The binder covered a surface of strands and adjoining loops on a DUF4397 domain-containing protein from an uncultured Caudovirales phage. This surface mixed aliphatic and aromatic side chains with small polar ones and carried little charge. The binder was a nanobody (VHH) of 122 residues, numbered sequentially along the chain, as was the target, rather than by an antibody scheme. Nothing was measured in the laboratory: all structures and effects on binding were computational predictions.

Target sequence: MNIIKPSANVISLTTQNTVYNSVLVYVAATTAAQVNVFSNASTQYASFVVPANQYIFVQKNPTDLISANVAVLATPAAYRG

Starting nanobody sequence: QVQLQESGGGLVQAGGSLRLSCAKSGRTFRIHVMGWFRQAPGKEREFVAAIFWDDGTTNYADSVKGRFTILRDKGMNTAYLQMNSLEPEDTAVYYCAAYSIDLEYLRLLRFWGQGTQVTVSS

Predicted complex (target, then binder):
Amino acid sequence: MNIIKPSANVISLTTQNTVYNSVLVYVAATTAAQVNVFSNASTQYASFVVPANQYIFVQKNPTDLISANVAVLATPAAYRG
Amino acid sequence: QVQLQESGGGLVQAGGSLRLSCAKSGRTFRIHVMGWFRQAPGKEREFVAAIFWDDGTTNYADSVKGRFTILRDKGMNTAYLQMNSLEPEDTAVYYCAAYSIDLEYLRLLRFWGQGTQVTVSS
């Protein structure tokens, strides 16, 4: 597994957010969360659950938006090159 | 290591209120979330409430919305759970939890307190 180097501060995420226009976002959930991804404010193209105490990586276009049904931790990430 | 010290539990009549406190001390990890879980006899430990440390965003379990409020005091490194309109079903051991992302090693760390008993009588 590759080392991930975050490029910005960790934020709380609920409403639609580009997360610093990042193409790769680390998302961590303290309680189970539904995470949604949008190509613009009106067009959802992905939805998935992050289980409690787990994390995932979301790959997206820079301007795509992420939201969650409960607050999650989010930070931009990149593979160490 | 992070140490979590809970206080404020006890016995209260139904309809009453309690405030729990959880003070963080010890070796410094940056804490991103503090929260509360509870475990009633014969049941699994369940989520109650969480607060995001930097911006104050909160999550609540449906069973406590409108009755419980989670708060934090960043200067005192302390989270509080204000529990109002208590019901016998709220009887449980309440555990403080703290969450840290170890960004260097990409780990989600979770720390537990020792627990404090809350008993709600009829």

In the starting model, the nanobody's CDR1 lay over target V10, T30 and L73. CDR2 met target S12 and the stretch from V70 to L73, while framework residue F47 touched target T31. CDR3 extended across target I4, P6, V10, Y26, A28, T30, N53, F57 and L73. Each round introduced one mutation into the parent sequence, meaning the best design up to that point, and the mutation was kept only if it improved on that parent.

The first round, H32->Y in CDR1, was favored by the calculation. Histidine had rested against target V10 and L73, and tyrosine kept both partners, while binder R110 gained a contact with target N53. The larger, less polar ring may have covered the two aliphatic side chains more effectively. Y32 became part of the parent sequence.

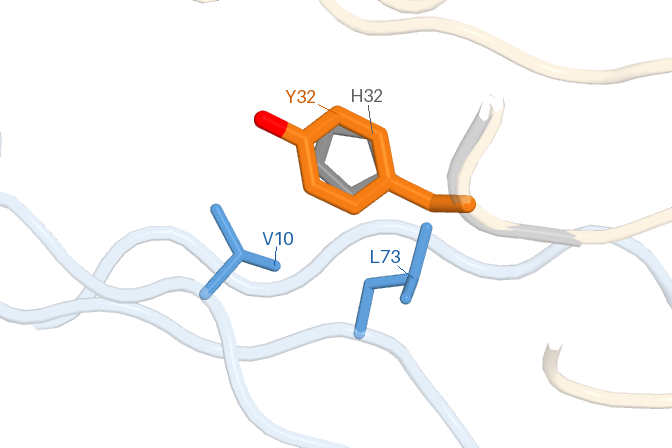
H32->Y is shown with target V10 and L73, with the old side chain in gray, the new one in orange and target residues in blue. These views use one predicted model apiece and draw its polar contacts as dashes; the text goes by what most predictions agree on, which may be fewer bonds.

I101->L in CDR3 left the predicted stability essentially unchanged. Isoleucine touched target V10 and Y26, and leucine reached L73 as well. However, binder L108 lost its contact with target A28, and R110 lost its contact with target N53. The gain and losses may have offset each other, and I101 was retained.

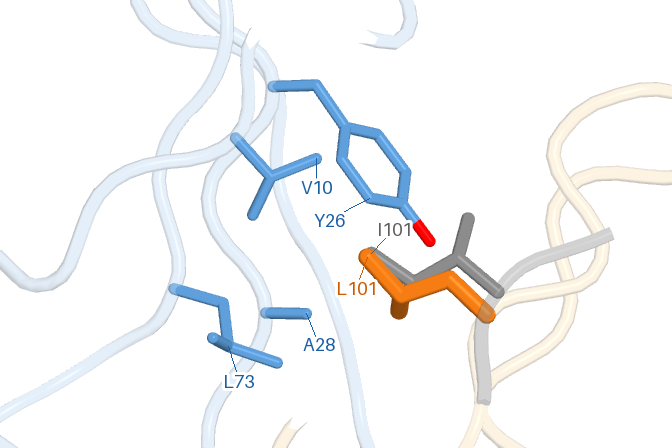
I101->L is shown with target V10, Y26, A28 and L73.

The calculation was also indifferent to T57->N in CDR2. In the parent sequence, threonine only grazed target S12, T14 and A71, whereas asparagine formed a hydrogen bond to S12. A polar group at an interface often just exchanges bonds to water for bonds to protein, which could explain the lack of benefit. T57 stayed.

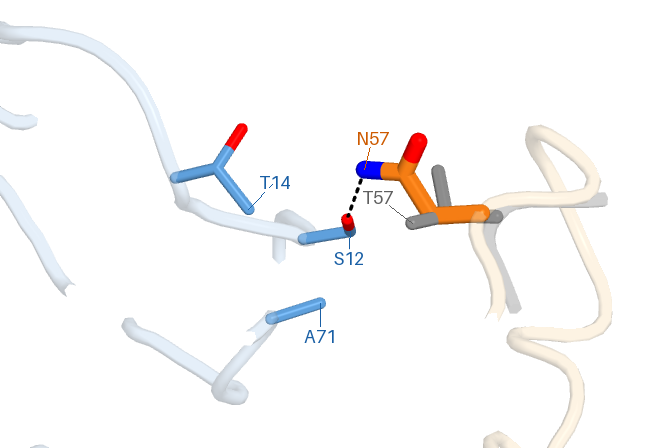
T57->N is shown with target S12, T14 and A71.

L106->D in CDR3 was predicted to destabilize the complex. Leucine had lain against target I4, P6, Y26 and F57, with its backbone hydrogen-bonded to Y26. Aspartate kept only the F57 contact and made a backbone hydrogen bond to target Y55 instead. A carboxylate is costly to remove from water and was probably ill suited to this largely nonpolar patch.

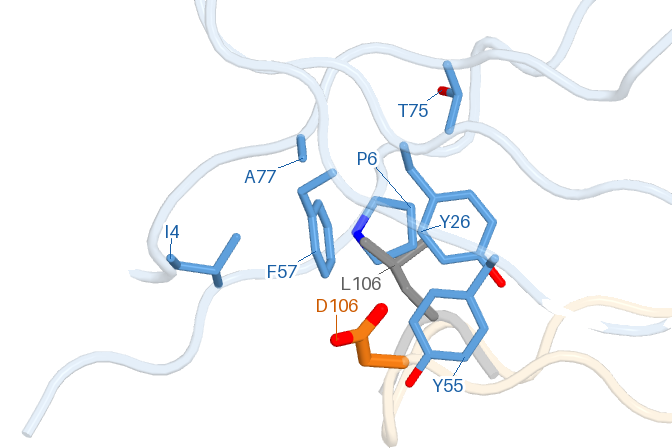
L106->D is shown with target I4, P6, Y26, Y55, F57, T75 and A77.

The next round, L108->G in CDR3, was strongly disfavored by the calculation. The parent leucine made a backbone hydrogen bond to target Y26 and sat against A28 and N53. The glycine variant could not be placed reliably on the target, so its contacts were unknown. Removing the side chain plausibly both emptied a packing site and made the loop more flexible.

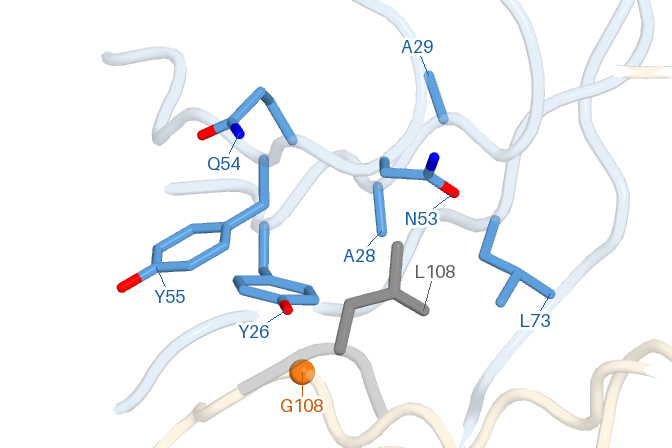
L108->G is shown with target Y26, A28, A29, N53, Q54, Y55 and L73.

Y99->R, at the start of CDR3, was predicted to destabilize the complex severely. Tyrosine had lain against target T30, and no dependable binding arrangement emerged for the arginine variant. A flexible, charged side chain may have been a poor substitute for a flat ring beside threonine, although the loss of this contact alone did not clearly account for so large an effect.

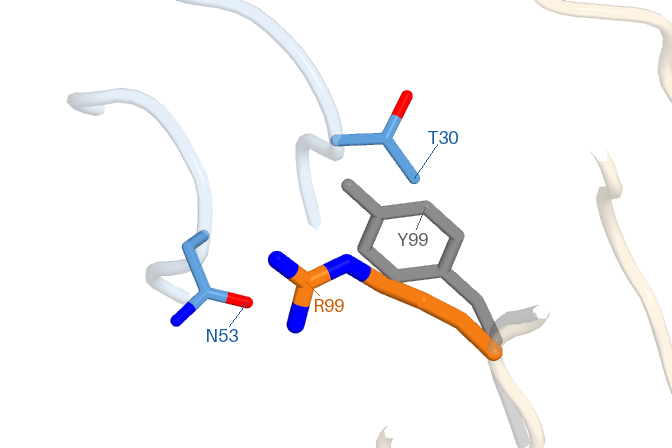
Y99->R is shown with target T30 and N53, with the variant laid onto the earlier design's pose.

With L108->N, the calculation strongly disfavored the variant. The position of the nanobody became uncertain, leaving no trustworthy counterpart to leucine's contacts with target Y26, A28 and N53. Asparagine is close to leucine in size but ends in a polar amide. Together with the glycine result, this suggested that the site needed nonpolar bulk specifically.

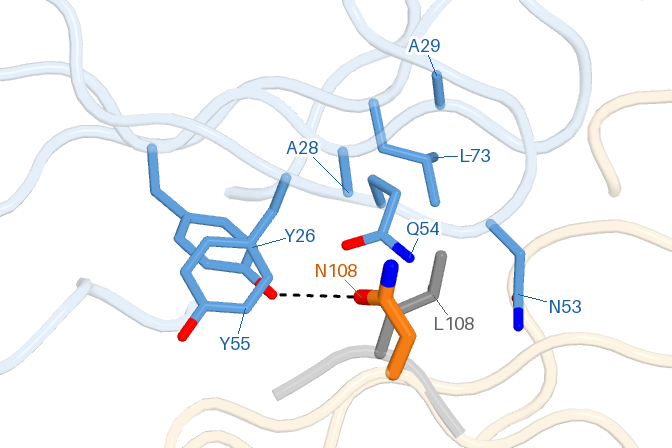
L108->N is shown with target Y26, A28, A29, N53, Q54, Y55 and L73.

A large destabilization was predicted for R110->A in CDR3. Arginine had rested against target N53, which a short methyl group would be unlikely to reach, and the variant yielded no well-defined complex. The modest parent contact did not explain the size of the loss, and arginine may also have supported the shape of the loop.

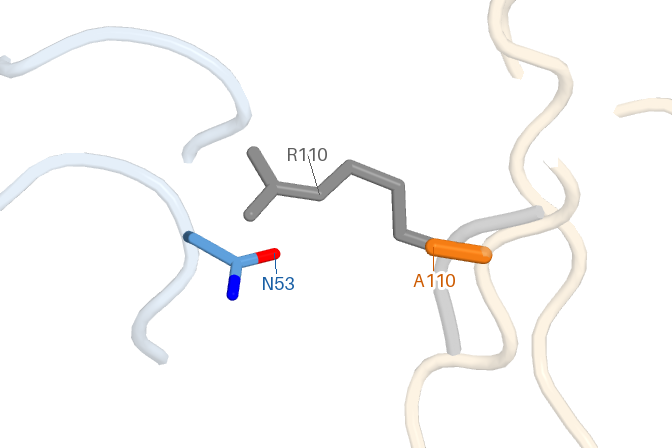
R110->A is shown with target N53, with the variant laid onto the earlier design's pose.

L108->T was heavily disfavored by the calculation. Threonine preserved the backbone hydrogen bond to target Y26 and added a side-chain hydrogen bond to the same residue. It gave up leucine's contacts with A28 and N53, however, and binder L106 lost its backbone bond to Y26. The new polar contact apparently could not replace the packing of a longer hydrocarbon side chain, in keeping with the glycine and asparagine results.

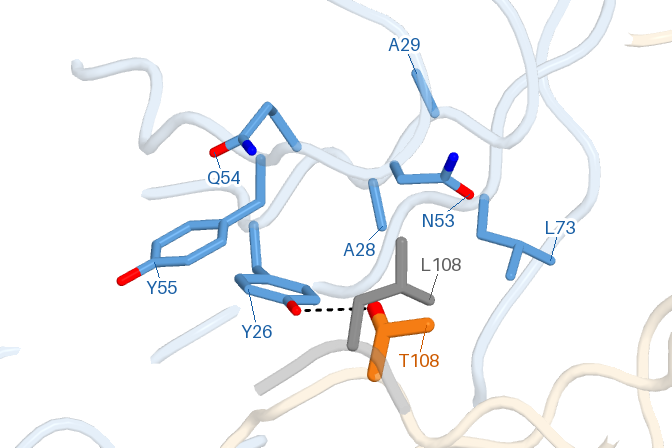
L108->T is shown with target Y26, A28, A29, N53, Q54, Y55 and L73.

In CDR1, V33->L was predicted to destabilize the complex markedly. Valine had fitted against target T30 and L73, whereas the leucine variant gave no reliable model of the complex. Both residues are hydrophobic, so the likely problem was shape: leucine is longer and branches farther from the backbone.

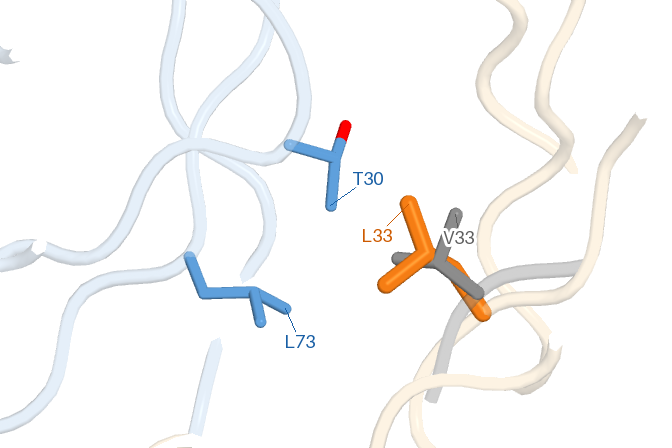
V33->L is shown with target T30 and L73.

The calculation strongly disfavored I101->F in CDR3. Isoleucine's contacts with target V10 and Y26 could not be compared with those of phenylalanine, because the variant's placement was uncertain. Since leucine had been tolerated, the site appeared to accept aliphatic side chains of that size but perhaps had no room for a rigid ring.

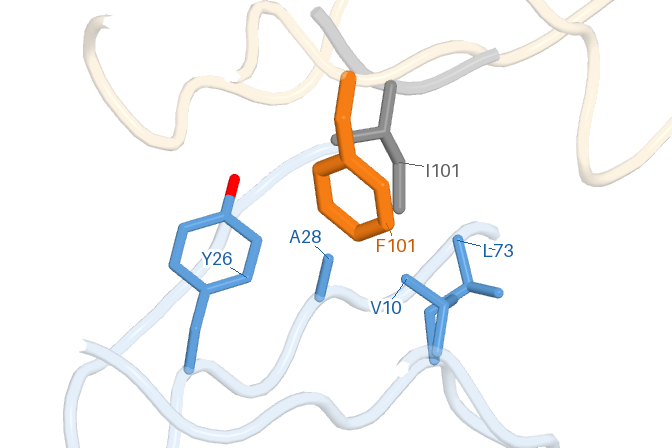
I101->F is shown with target V10, Y26, A28 and L73.

Y32->T in CDR1 brought a large predicted destabilization. Tyrosine had covered target V10 and L73, and the threonine variant did not settle into a credible position on the target. Histidine and tyrosine had each touched both residues, suggesting that a ring supplied a reach and flat surface that threonine lacked.

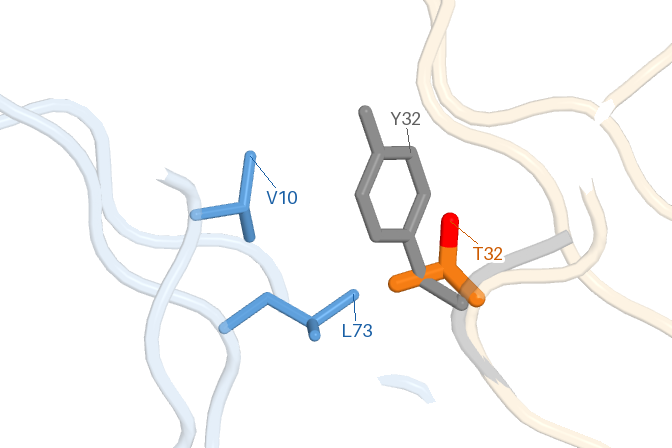
Y32->T is shown with target V10 and L73.

The following round introduced F52->L in CDR2, which was sharply disfavored by the calculation. Phenylalanine had spanned target S12, A71, V72 and L73. Leucine kept all but V72, and binder T57 came into closer contact with target A71. These small changes did not readily explain the large penalty, although the broad aromatic face may have fitted this surface better than a branched chain.

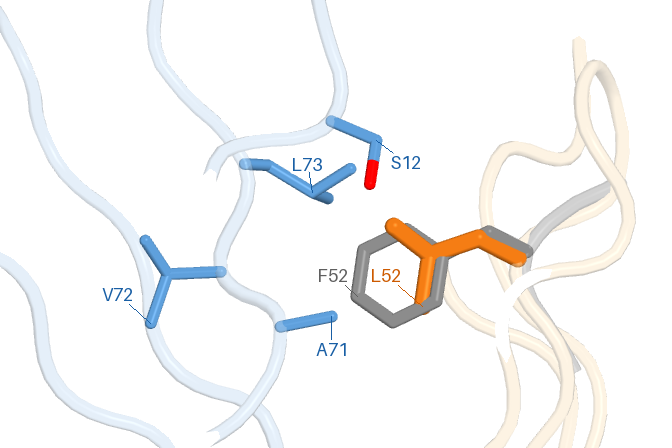
F52->L is shown with target S12, A71, V72 and L73.

V33->A was predicted to destabilize the complex greatly. No trustworthy arrangement was found for the variant, and alanine probably left unfilled the space that valine had occupied against target T30 and L73. With both a larger and a smaller hydrophobic residue disfavored, the position appeared to demand a close fit.

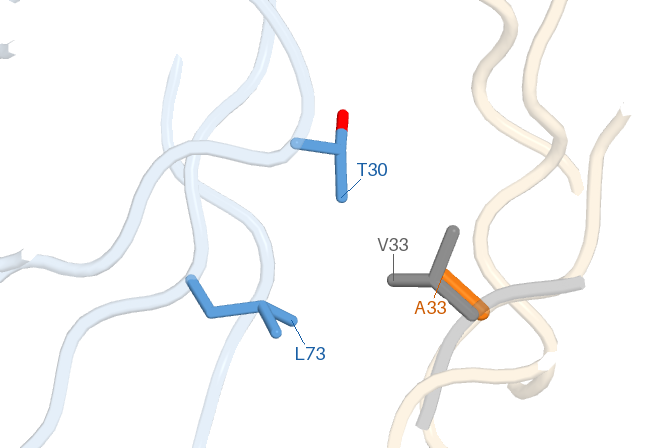
V33->A is shown with target T30 and L73.

F52->S was disfavored by the calculation. Serine formed a hydrogen bond to target S12 but lost the ring's contacts with A71, V72 and L73. Hydrogen bonds from binder D55 to target S12 and from binder N59 to the backbone of target A71 also disappeared, as did the contact of binder L106 with target P6. Both substitutions at position 52 thus pointed to a role for the ring, but the contacts did not explain why serine cost less than leucine.

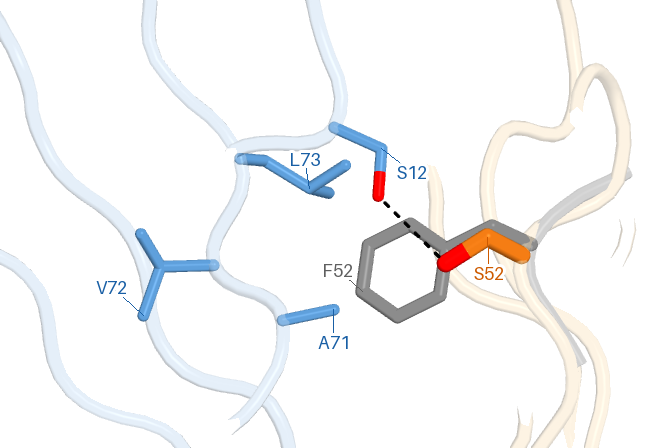
F52->S is shown with target S12, A71, V72 and L73.

L106->A in CDR3 was predicted to stabilize the complex. Alanine gave up leucine's contacts with target I4 and F57, but kept P6, Y26 and the backbone hydrogen bond to Y26, and added a backbone bond to Y55. Elsewhere, binder R30 formed a hydrogen bond to the backbone of target A8, binder L103 reached A8, and binder E104 made a salt bridge with target K5. The smaller side chain may have let the loop settle closer without the charge that aspartate had introduced. A106 entered the parent sequence.

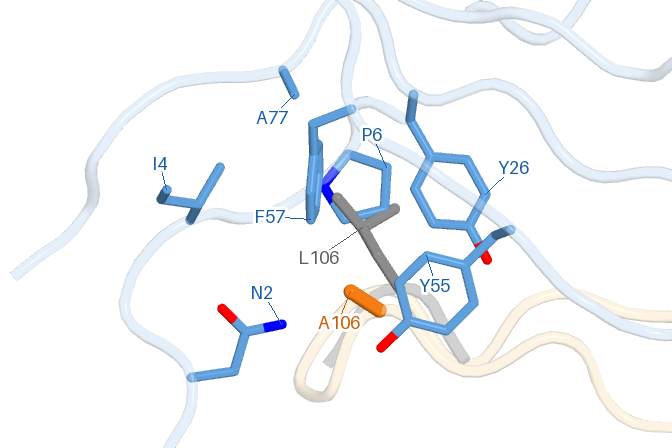
L106->A is shown with target N2, I4, P6, Y26, Y55, F57 and A77.

Against this updated parent sequence, V33->N in CDR1 was strongly disfavored by the calculation. Asparagine retained valine's contact with target T30 but not with L73. The hydrogen bond from binder R30 to target A8 and the backbone bond from binder A106 to target Y26 were also lost. As with leucine and alanine, a departure from valine's shape probably disturbed the fit, here with the added cost of a polar group beside L73.

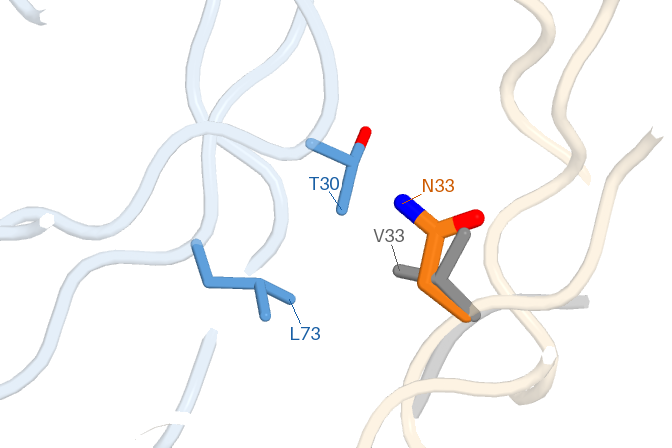
V33->N is shown with target T30 and L73.

The best design overall carried H32->Y and L106->A. The calculation favored it over the starting nanobody by a wide margin, although its predicted interface was only moderately confident.

Final nanobody sequence: QVQLQESGGGLVQAGGSLRLSCAKSGRTFRIYVMGWFRQAPGKEREFVAAIFWDDGTTNYADSVKGRFTILRDKGMNTAYLQMNSLEPEDTAVYYCAAYSIDLEYARLLRFWGQGTQVTVSS

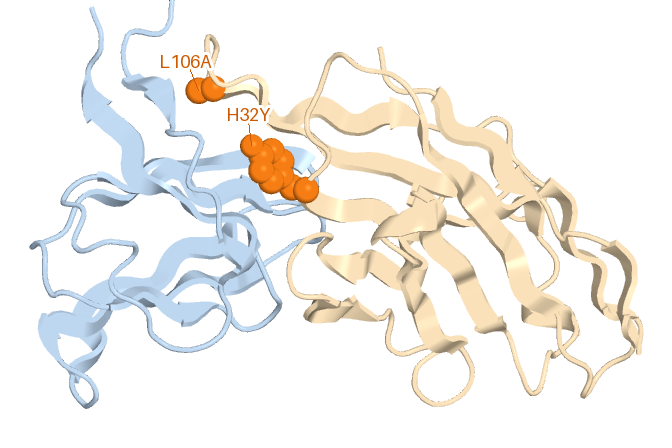
The whole final complex is shown with the target in pale blue, the binder in pale orange and the side chains that differ from the start as orange spheres.

Taken together, the predictions favored closely fitted nonpolar side chains over target V10, Y26, A28, T30 and L73. On the binder, this meant tyrosine at 32 against V10 and L73, valine at 33 against T30 and L73, and phenylalanine at 52 across S12 and A71 to L73. In CDR3, it meant isoleucine or leucine at 101 over V10 and Y26, and leucine at 108 against A28 and N53. Binder Y99 and R110, beside target T30 and N53 respectively, were also best retained, though each was tested with only one replacement.

At binder position 106, the predictions favored small, uncharged alanine, accompanied by backbone hydrogen bonds to target Y26 and Y55 and a nearby salt bridge from E104 to target K5. Position 57 accepted threonine or asparagine. They argued against introducing charge at 99 or 106, enlarging 33 or 101, shortening 32, 33 or 110, placing polar groups at 33 or 108, and giving up packing at 52 or 108 in exchange for a hydrogen bond.